Student: Which surface of the target does this nanobody cover?

Tutor: In the models, a patch of loops and neighbouring strands on a pyridoxamine 5'-phosphate oxidase N-terminal domain-containing protein from the Terrabacteria group. All structures and outcomes here are computed, not measured.

Student: Here is the target: MTPKISRPKFPKGYVDNPTSEVPWEYVEKRLTDSMNYWLCTVRPNGVPHVIPRWGVFMDGKFYYDGSPETRHARNLEQNPNVSLHLESGSEAIILDGTSQAASKPEPELAQRLAEAYRVKYESQGYAPKPDQWDEGGLYVFTPRQCLAWTVFFENPTKFTFES

And the starting binder: QVQLVESGGGLVQAGGSLRLSCAASGRPVSSLDMGWFRQAPGKEREFVAAIDKIEGDTYYADSVKGRFTISRDNAKNTVYLQMNSLKPEDTAVYYCAATSPPGANPRNPKSFNYWGQGTQVTVSS

Backbone model:
């Protein structure tokens, strides 16, 4: 499923003459291959909370481990809006959307998640089994839009996901 | 690679205290989420306490809240479990555990990828 592509709106003089767009396939590969994801949530008092996460991008969603006792998970109880971005500002990928605690995944999804985690993180000693999430601890981020560029003045691109 | 070695277990009378130590090598304890788990005979391994690396937040099982304290000493690369007001039901093998994934579930032993060999704690009535 390919999201709708458009230009981000910038103030006059910021990016007057862009010449290209970032393909969604590039963004999807960056999201799939990245090791670290910066998760931004909102505290009840409105103060931002930003922390890195491990996780896997699959089927257009980002799955990650969590605990209902952590600040980022507690923040979701009152405000499910989340910004999620990769590590580079020069070749940026920035998502906004929502996160929530996921129900126990169906066996096929659990096996696919475990395999995706194993491929990415086994060399660093983390390879969960499919039963990892039987008692909770799985979170899912669903993107609504994505802002991306590889050269800011040439190809800033906005992706919008139908929901 | 991270190696964890527990010490400080032993026999103690009910109401007594023990301090367990978990010496880490290979990585600084400040770069790891650290936890203590325990396993009594015939039971599954259960969560006792954890300390996260990012903000140093501590988490405790309800059965040990107020009696046990997890702490770390970065200079000695060691995590401690101070156990006070010990009860016979605290008798178990105590395991130190560590993981590096940010924000892993500290209560789930499946979230931890490094484990020590365990140290026996026996609380006599």
């Amino acid at each position: 499923m390919t999201p709708k592509i458009s230009r981000p709106k910038f103030p006059k003089g910021y990016v007057d003459n862009p010449t290209s767009e970032v393909p969604w396939e590039y963004v999807e590969k960056r999201l799939t291959d990245s090791m670290n994801y910066w998760l931004c949530t909102v505290r009840p008092n409105g103060v931002p909370h930003v922390i890195p996460r491990w996780g896997v991008f699959m089927d257009g969603k980002f799955y990650y481990d969590g605990s209902p006792e952590t600040r980022h998970a507690r923040n979701l109880e009152q405000n499910p809006n989340v910004s999620l971005h990769l590590e580079s500002g020069s070749e940026a990928i920035i998502l906004d959307g929502t996160s929530q605690a996921a129900s126990k995944p169906e066996p096929e999804l659990a096996q696919r998640l475990a395999e995706a985690y194993r491929v990415k993180y086994e060399s660093q000693g983390y390879a969960p089994k499919p039963d990892q999430w039987d008692e909770g601890g799985l979170y899912v981020f669903t993107p609504r839009q994505c802002l991306a560029w590889t050269v800011f003045f040439e190809n800033p691109t906005k992706f919008t996901f139908e929901s | 690679q991270v190696q964890l070695v527990e010490s400080g277990g032993g026999l103690v009378q009910a109401g007594g205290s023990l301090r367990l130590s978990c010496a880490a090598s290979g990585r600084p304890v400040s770069s790891l989420d650290m936890g203590w788990f325990r396993q009594a005979p015939g039971k599954e391994r259960e969560f006792v306490a954890a300390i996260d690396k990012i903000e140093g937040d501590t988490y405790y099982a309800d059965s040990v809240k107020g009696r046990f304290t997890i702490s770390r000493d970065n200079a000695k690369n060691t995590v401690y479990l101070q156990m006070n007001s010990l009860k016979p039901e605290d008798t178990a093998v105590y395991y130190c555990a560590a993981t590096s994934p940010p924000g892993a579930n500290p209560r789930n032993p499946k979230s931890f990828n490094y484990w020590g060999q365990g140290t026996q704690v026996t609380v006599s009535s």

Numbering runs sequentially along each chain, with no antibody scheme. Does proline 101 to alanine, in the binder's CDR3, strengthen binding?

Tutor: Yes, predicted binding strengthens. The starting design has no reliable placement, whereas Ala101 rests against the target's Trp54 and Tyr126. Perhaps a small, less constrained residue lets the loop settle against those rings. This becomes the parent sequence, the baseline for comparison.

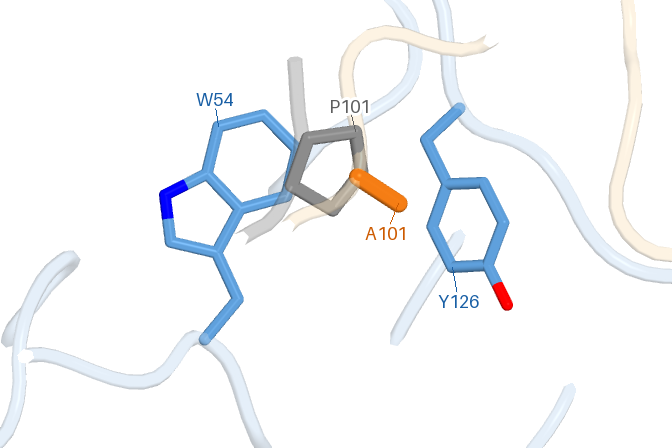
Proline 101 to alanine beside Trp54 and Tyr126, with the old side chain gray, the new orange and target residues blue. In every panel, a dashed line is a polar contact in that particular model; the text goes by what most predictions agree on, which may be fewer bonds.

Student: How would you rate proline 106 to serine for affinity?

Tutor: Null, the model suggests. Either residue only grazes the target's Ser67, and a new contact between binder Lys110 and target Gln132 brings no evident benefit. Proline stays.

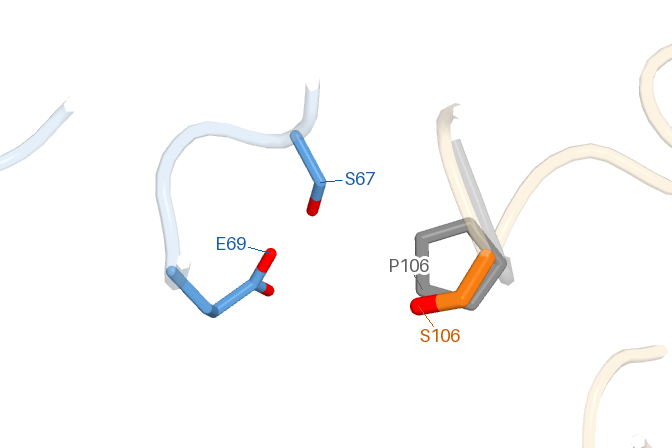
Proline 106 to serine, near target Ser67 and Glu69.

Student: Do serine 100 to isoleucine and asparagine 108 to alanine together tighten or loosen the complex?

Tutor: They loosen the modelled complex. Ile100 lies against target Trp54 and Gln124, but loses serine's hydrogen bond to the Gln124 backbone. Ala108 loses asparagine's bond to the target's Gln132 backbone. Either loss could matter, and neither edit is kept.

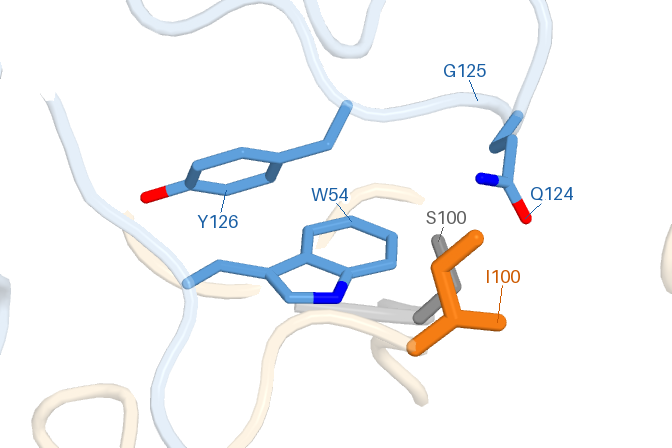
Serine 100 to isoleucine, among target Trp54, Gln124, Gly125 and Tyr126.

Student: With proline 106 to phenylalanine, would the binder lose grip?

Tutor: No, its predicted grip tightens greatly. The ring lies against target Ser67 and Glu69, plausibly covering surface that proline and serine hardly reach. Binder Tyr59 also meets target Thr70, and binder Asn105 meets target Gly137. Phe106 joins the parent sequence.

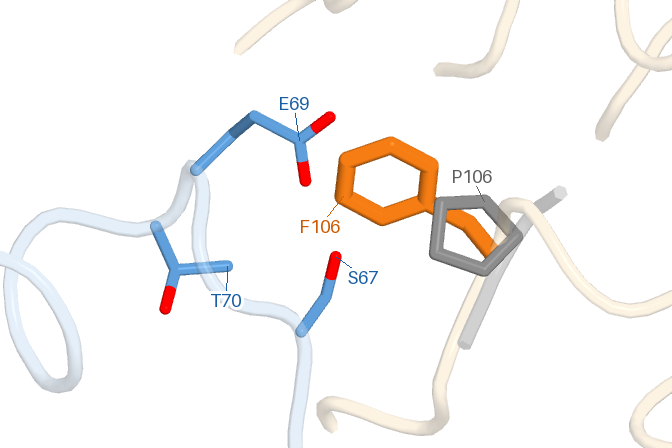
Proline 106 to phenylalanine, with target Ser67, Glu69 and Thr70.

Student: Does arginine 107 to tyrosine strengthen binding?

Tutor: No, predicted binding weakens. Tyrosine touches target Ser67 and Pro68 and hydrogen-bonds to Glu69, but arginine's salt bridge to Glu69 disappears, as does binder Phe106's contact there. That acidic residue seems to prefer a positive partner, so arginine stays.

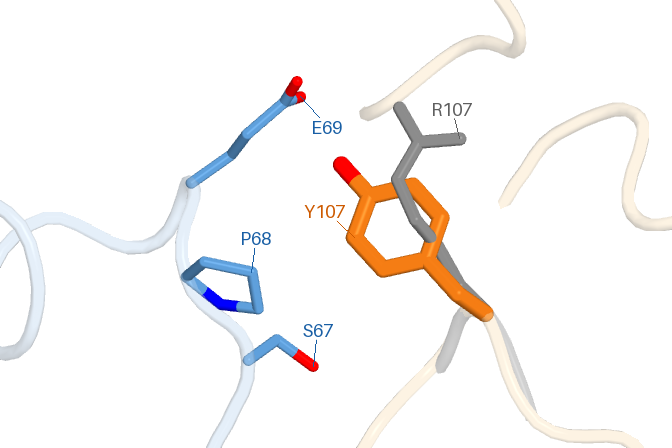
Arginine 107 to tyrosine, by target Ser67, Pro68 and Glu69.

Student: How does glutamate 55 to aspartate, in CDR2, rate for affinity?

Tutor: Negative, by prediction. Glutamate leans on target His49 and hydrogen-bonds to it, while aspartate makes no lasting contact. It has the same charge but is probably too short, so glutamate remains.

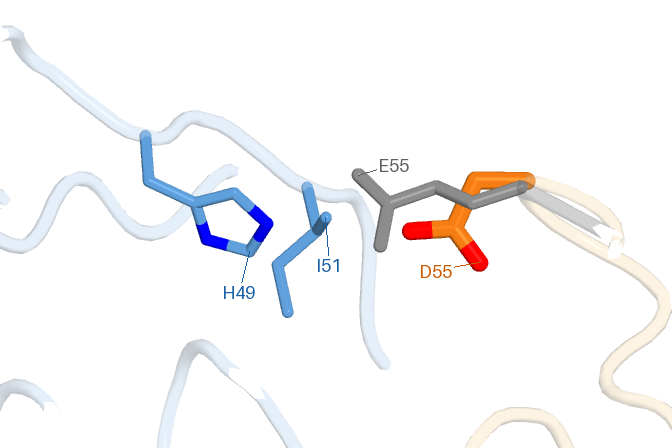
Glutamate 55 to aspartate, near target His49 and Ile51.

Student: Do alanine 104 to leucine and asparagine 105 to valine tighten or loosen the complex?

Tutor: They loosen it sharply in the model and are dropped. Position 104 still skims target Asp65, Gly66 and Ser67, and 105 still meets Gly137. Binder Ile54 gains target Ile51, while binder Tyr59 leaves target Thr70. These modest shifts don't explain so large a decline.

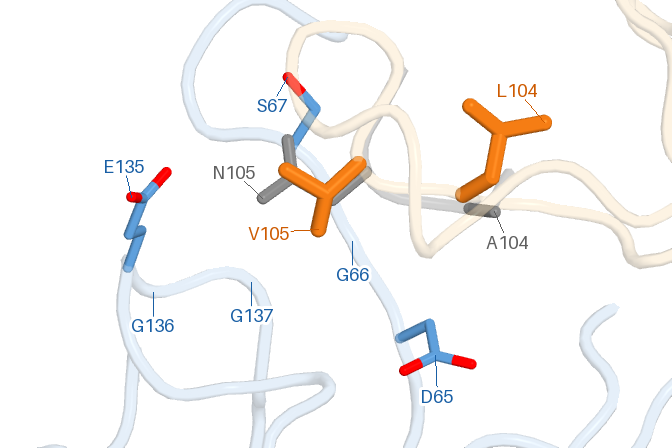
Alanine 104 to leucine and asparagine 105 to valine, between target Asp65 to Ser67 and Glu135 to Gly137.

Student: Would serine 111 to alanine cost grip?

Tutor: No, the computed grip stays about the same. Serine's hydrogen bond to target Gln132 gives way to faint contact with Tyr126 and Gln132, while binder Ser100 gains target Trp54. The bond looks dispensable, though the parent sequence keeps serine.

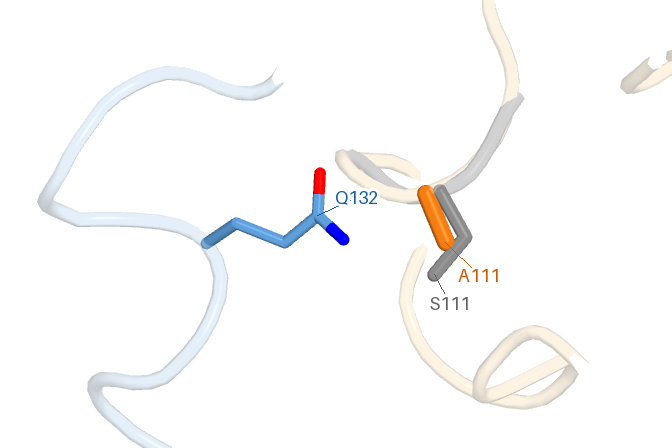
Serine 111 to alanine, beside target Gln132.

Student: Does phenylalanine 106 to glutamine strengthen binding?

Tutor: No, it is predicted to weaken it. Glutamine hydrogen-bonds to target Ser67 and Glu69 in place of the ring's packing, and binder Tyr59 loses target Thr70. Exposed hydrogen bonds compete with water, which may make this a poor trade. Phenylalanine stays.

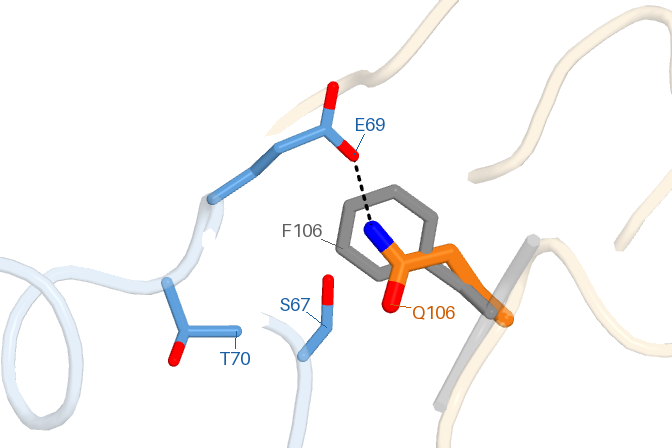
Phenylalanine 106 to glutamine, with target Ser67, Glu69 and Thr70.

Student: How do you rate lysine 110 to tyrosine?

Tutor: Strongly negative for predicted affinity. Lysine lies along target Asp131 and Gln132, forming a salt bridge with Asp131. Tyrosine merely brushes Gln132, and binder Ser111 loses its bond there too. Lysine's charge and reach probably both matter, and it stays.

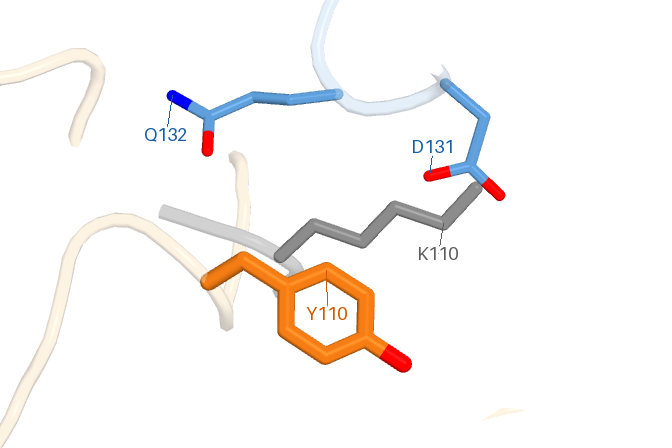
Lysine 110 to tyrosine, by target Asp131 and Gln132.

Student: Does serine 111 to tyrosine tighten or loosen the complex?

Tutor: It loosens the modelled complex and is discarded. The ring meets target Tyr126, but the Gln132 hydrogen bond goes, and binder Tyr59 leaves target Thr70. Since alanine loses that bond harmlessly, bulk is the likelier problem.

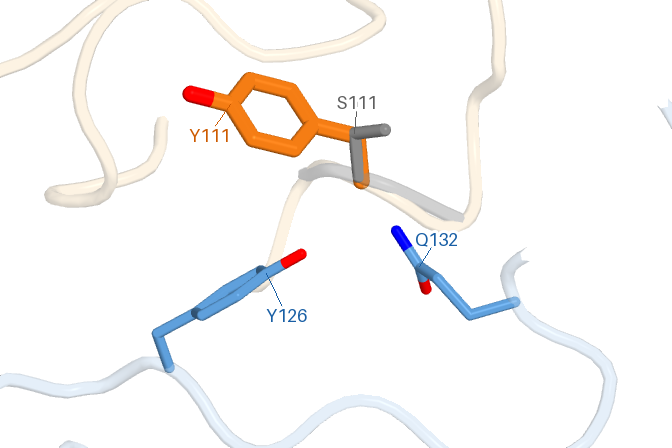
Serine 111 to tyrosine, near target Tyr126 and Gln132.

Student: Would phenylalanine 106 to histidine lose grip?

Tutor: Yes, the predicted grip loosens. Histidine keeps the packing against target Ser67 and Glu69 and adds hydrogen bonds to both. Binder Glu55 also reaches target Ile51, and binder Pro102's backbone bonds to target Arg53. The contacts don't explain the decline, though burying a polar ring may be costly. Phenylalanine remains.

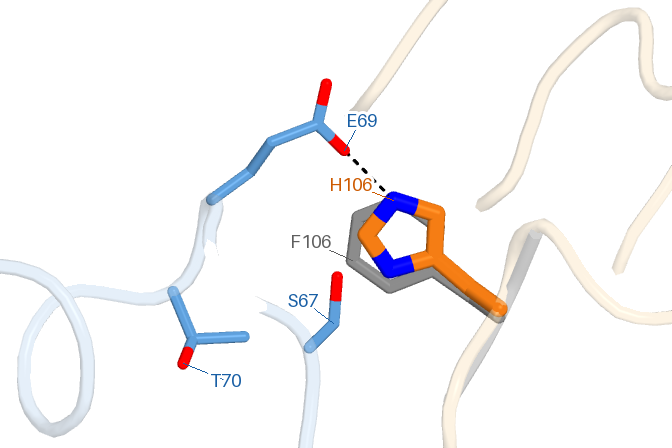
Phenylalanine 106 to histidine, with target Ser67, Glu69 and Thr70.

Student: Do proline 102 to isoleucine and serine 111 to histidine strengthen binding?

Tutor: No, computed binding weakens. Ile102 keeps proline's contacts with target Arg53 and Trp54, adding Pro52 and a backbone hydrogen bond with Trp54. His111 keeps a bond to target Gln132, adds one to Tyr126 and touches Asp65. Despite these gains, lost rigidity at 102 or bulk at 111 might hurt. Neither edit carries forward.

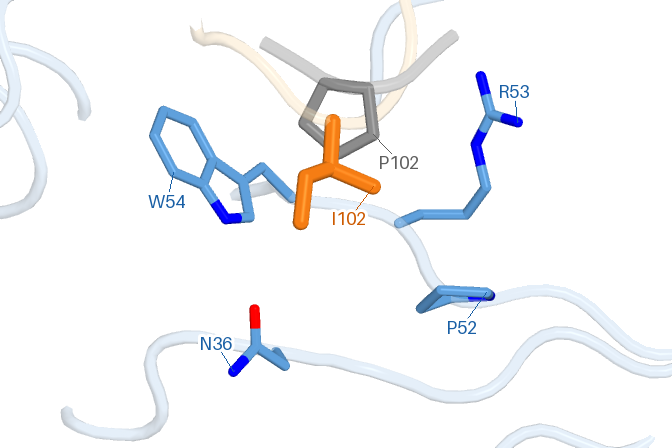
Proline 102 to isoleucine, among target Asn36, Pro52, Arg53 and Trp54.

Student: How would you rate phenylalanine 106 to tyrosine with asparagine 113 to histidine?

Tutor: Negative, in the model. Tyr106 only grazes target Ser67 and Thr70, losing Glu69. His113 still touches target Tyr126 but loses asparagine's hydrogen bond to the Gly125 backbone. Either could be responsible, and both are dropped.

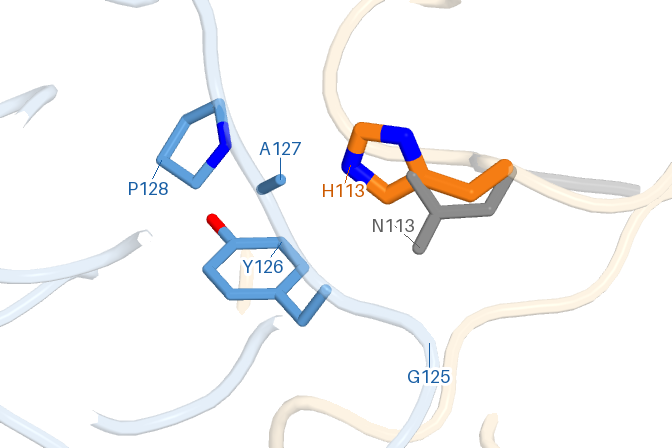
Asparagine 113 to histidine, along target Gly125, Tyr126, Ala127 and Pro128.

Student: Do serine 100 to proline and asparagine 105 to tyrosine tighten or loosen the complex?

Tutor: They tighten the predicted complex. Pro100 trades serine's bond to the target's Gln124 backbone for packing against Trp54 and Gly125. Tyr105 extends beyond target Gly137 to Ser67, Pro68 and Gly136. Binder Glu55 gains target Ile51, while binder Ser111 loses its bond to target Gln132. Proline may stiffen the loop, and glycines let a ring lie close, but the credit can't be divided. Both enter the parent sequence.

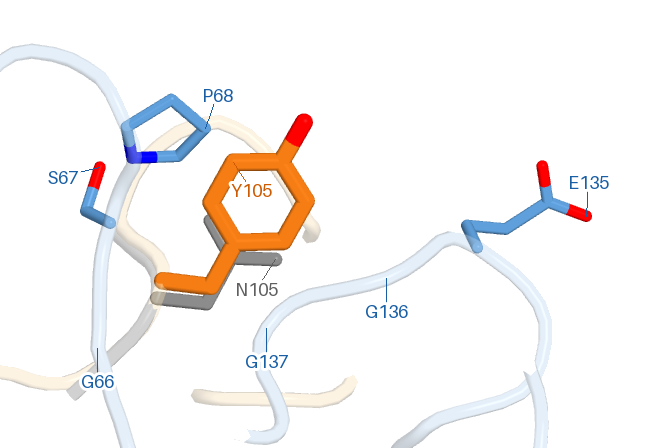
Asparagine 105 to tyrosine, between target Gly66 to Pro68 and Glu135 to Gly137.

Student: Would threonine 99 to valine with alanine 104 to isoleucine lose grip?

Tutor: No, the modelled grip is much the same. Val99 sits more firmly against target Tyr126. Ile104 goes from light contact to packing against target Asp65 and Tyr126, with a backbone bond to Ser67. The added contact brings no clear gain, so neither is kept.

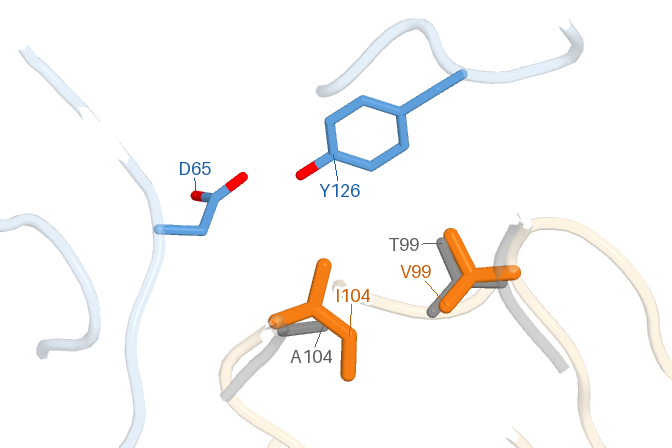
Alanine 104 to isoleucine and threonine 99 to valine, by target Asp65 and Tyr126.

Student: Does threonine 99 to valine alone strengthen binding?

Tutor: No, predicted binding holds steady. Valine again firms up threonine's slight contact with target Tyr126, but swapping a hydroxyl for a methyl seems to matter little here. Threonine stays.

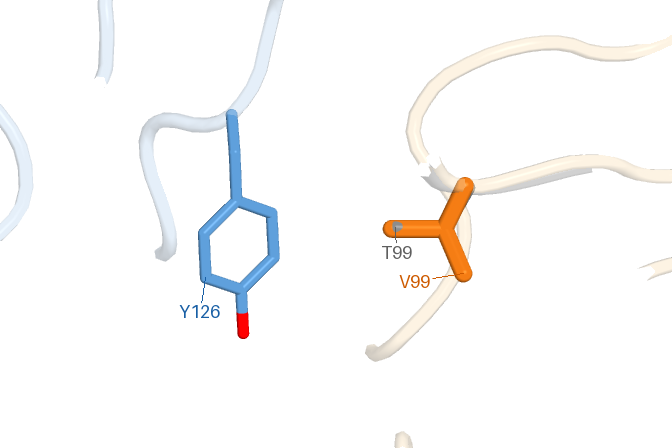
Threonine 99 to valine, beside target Tyr126.

Student: How does tyrosine 114 to serine rate?

Tutor: Null for predicted affinity, and it isn't kept. Tyrosine only brushes target Gly125, and serine has no stable contact, while binder Asn113 regains its bond to the Gly125 backbone. Position 114 appears peripheral.

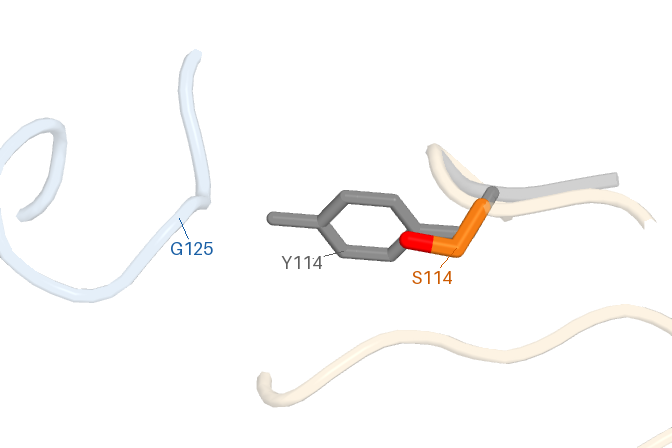
Tyrosine 114 to serine, near target Gly125.

Student: Which design is best overall?

Tutor: The one carrying Pro100, Ala101, Tyr105 and Phe106. It is predicted to bind far better than the start, with a confidently modelled interface.

Its sequence is: QVQLVESGGGLVQAGGSLRLSCAASGRPVSSLDMGWFRQAPGKEREFVAAIDKIEGDTYYADSVKGRFTISRDNAKNTVYLQMNSLKPEDTAVYYCAATPAPGAYFRNPKSFNYWGQGTQVTVSS

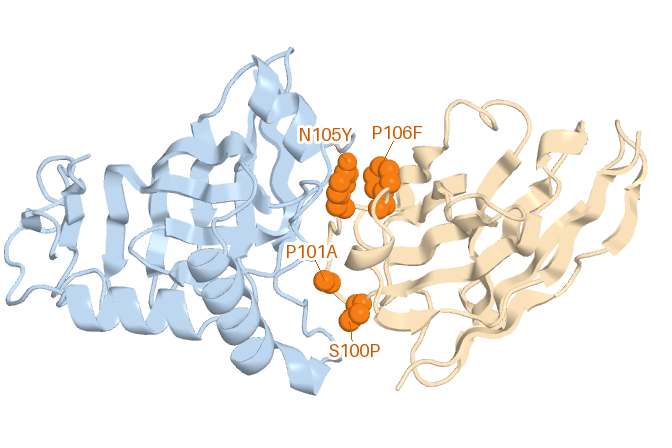
The whole final complex, with the target pale blue, the binder pale orange and side chains that differ from the start as orange spheres.

Student: So what does this target want from a binder?

Tutor: The predictions favor a CDR3 with compact residues, Pro100, Ala101 and Pro102, against the target's Trp54 and its neighbours. They favor a nonpolar ring at binder 106, over target Ser67 and Glu69, and Tyr105, supported only alongside Pro100, by the target's glycines.

They also favor positive charges at binder 107 and 110, facing target Glu69 and Asp131, and glutamate's full length at binder 55 to reach target His49. Binder positions 99 and 114 look tolerant. The models argue against polar replacements at 106, bulk at 111 and giving up either salt bridge, and extra contacts alone don't promise better predicted binding.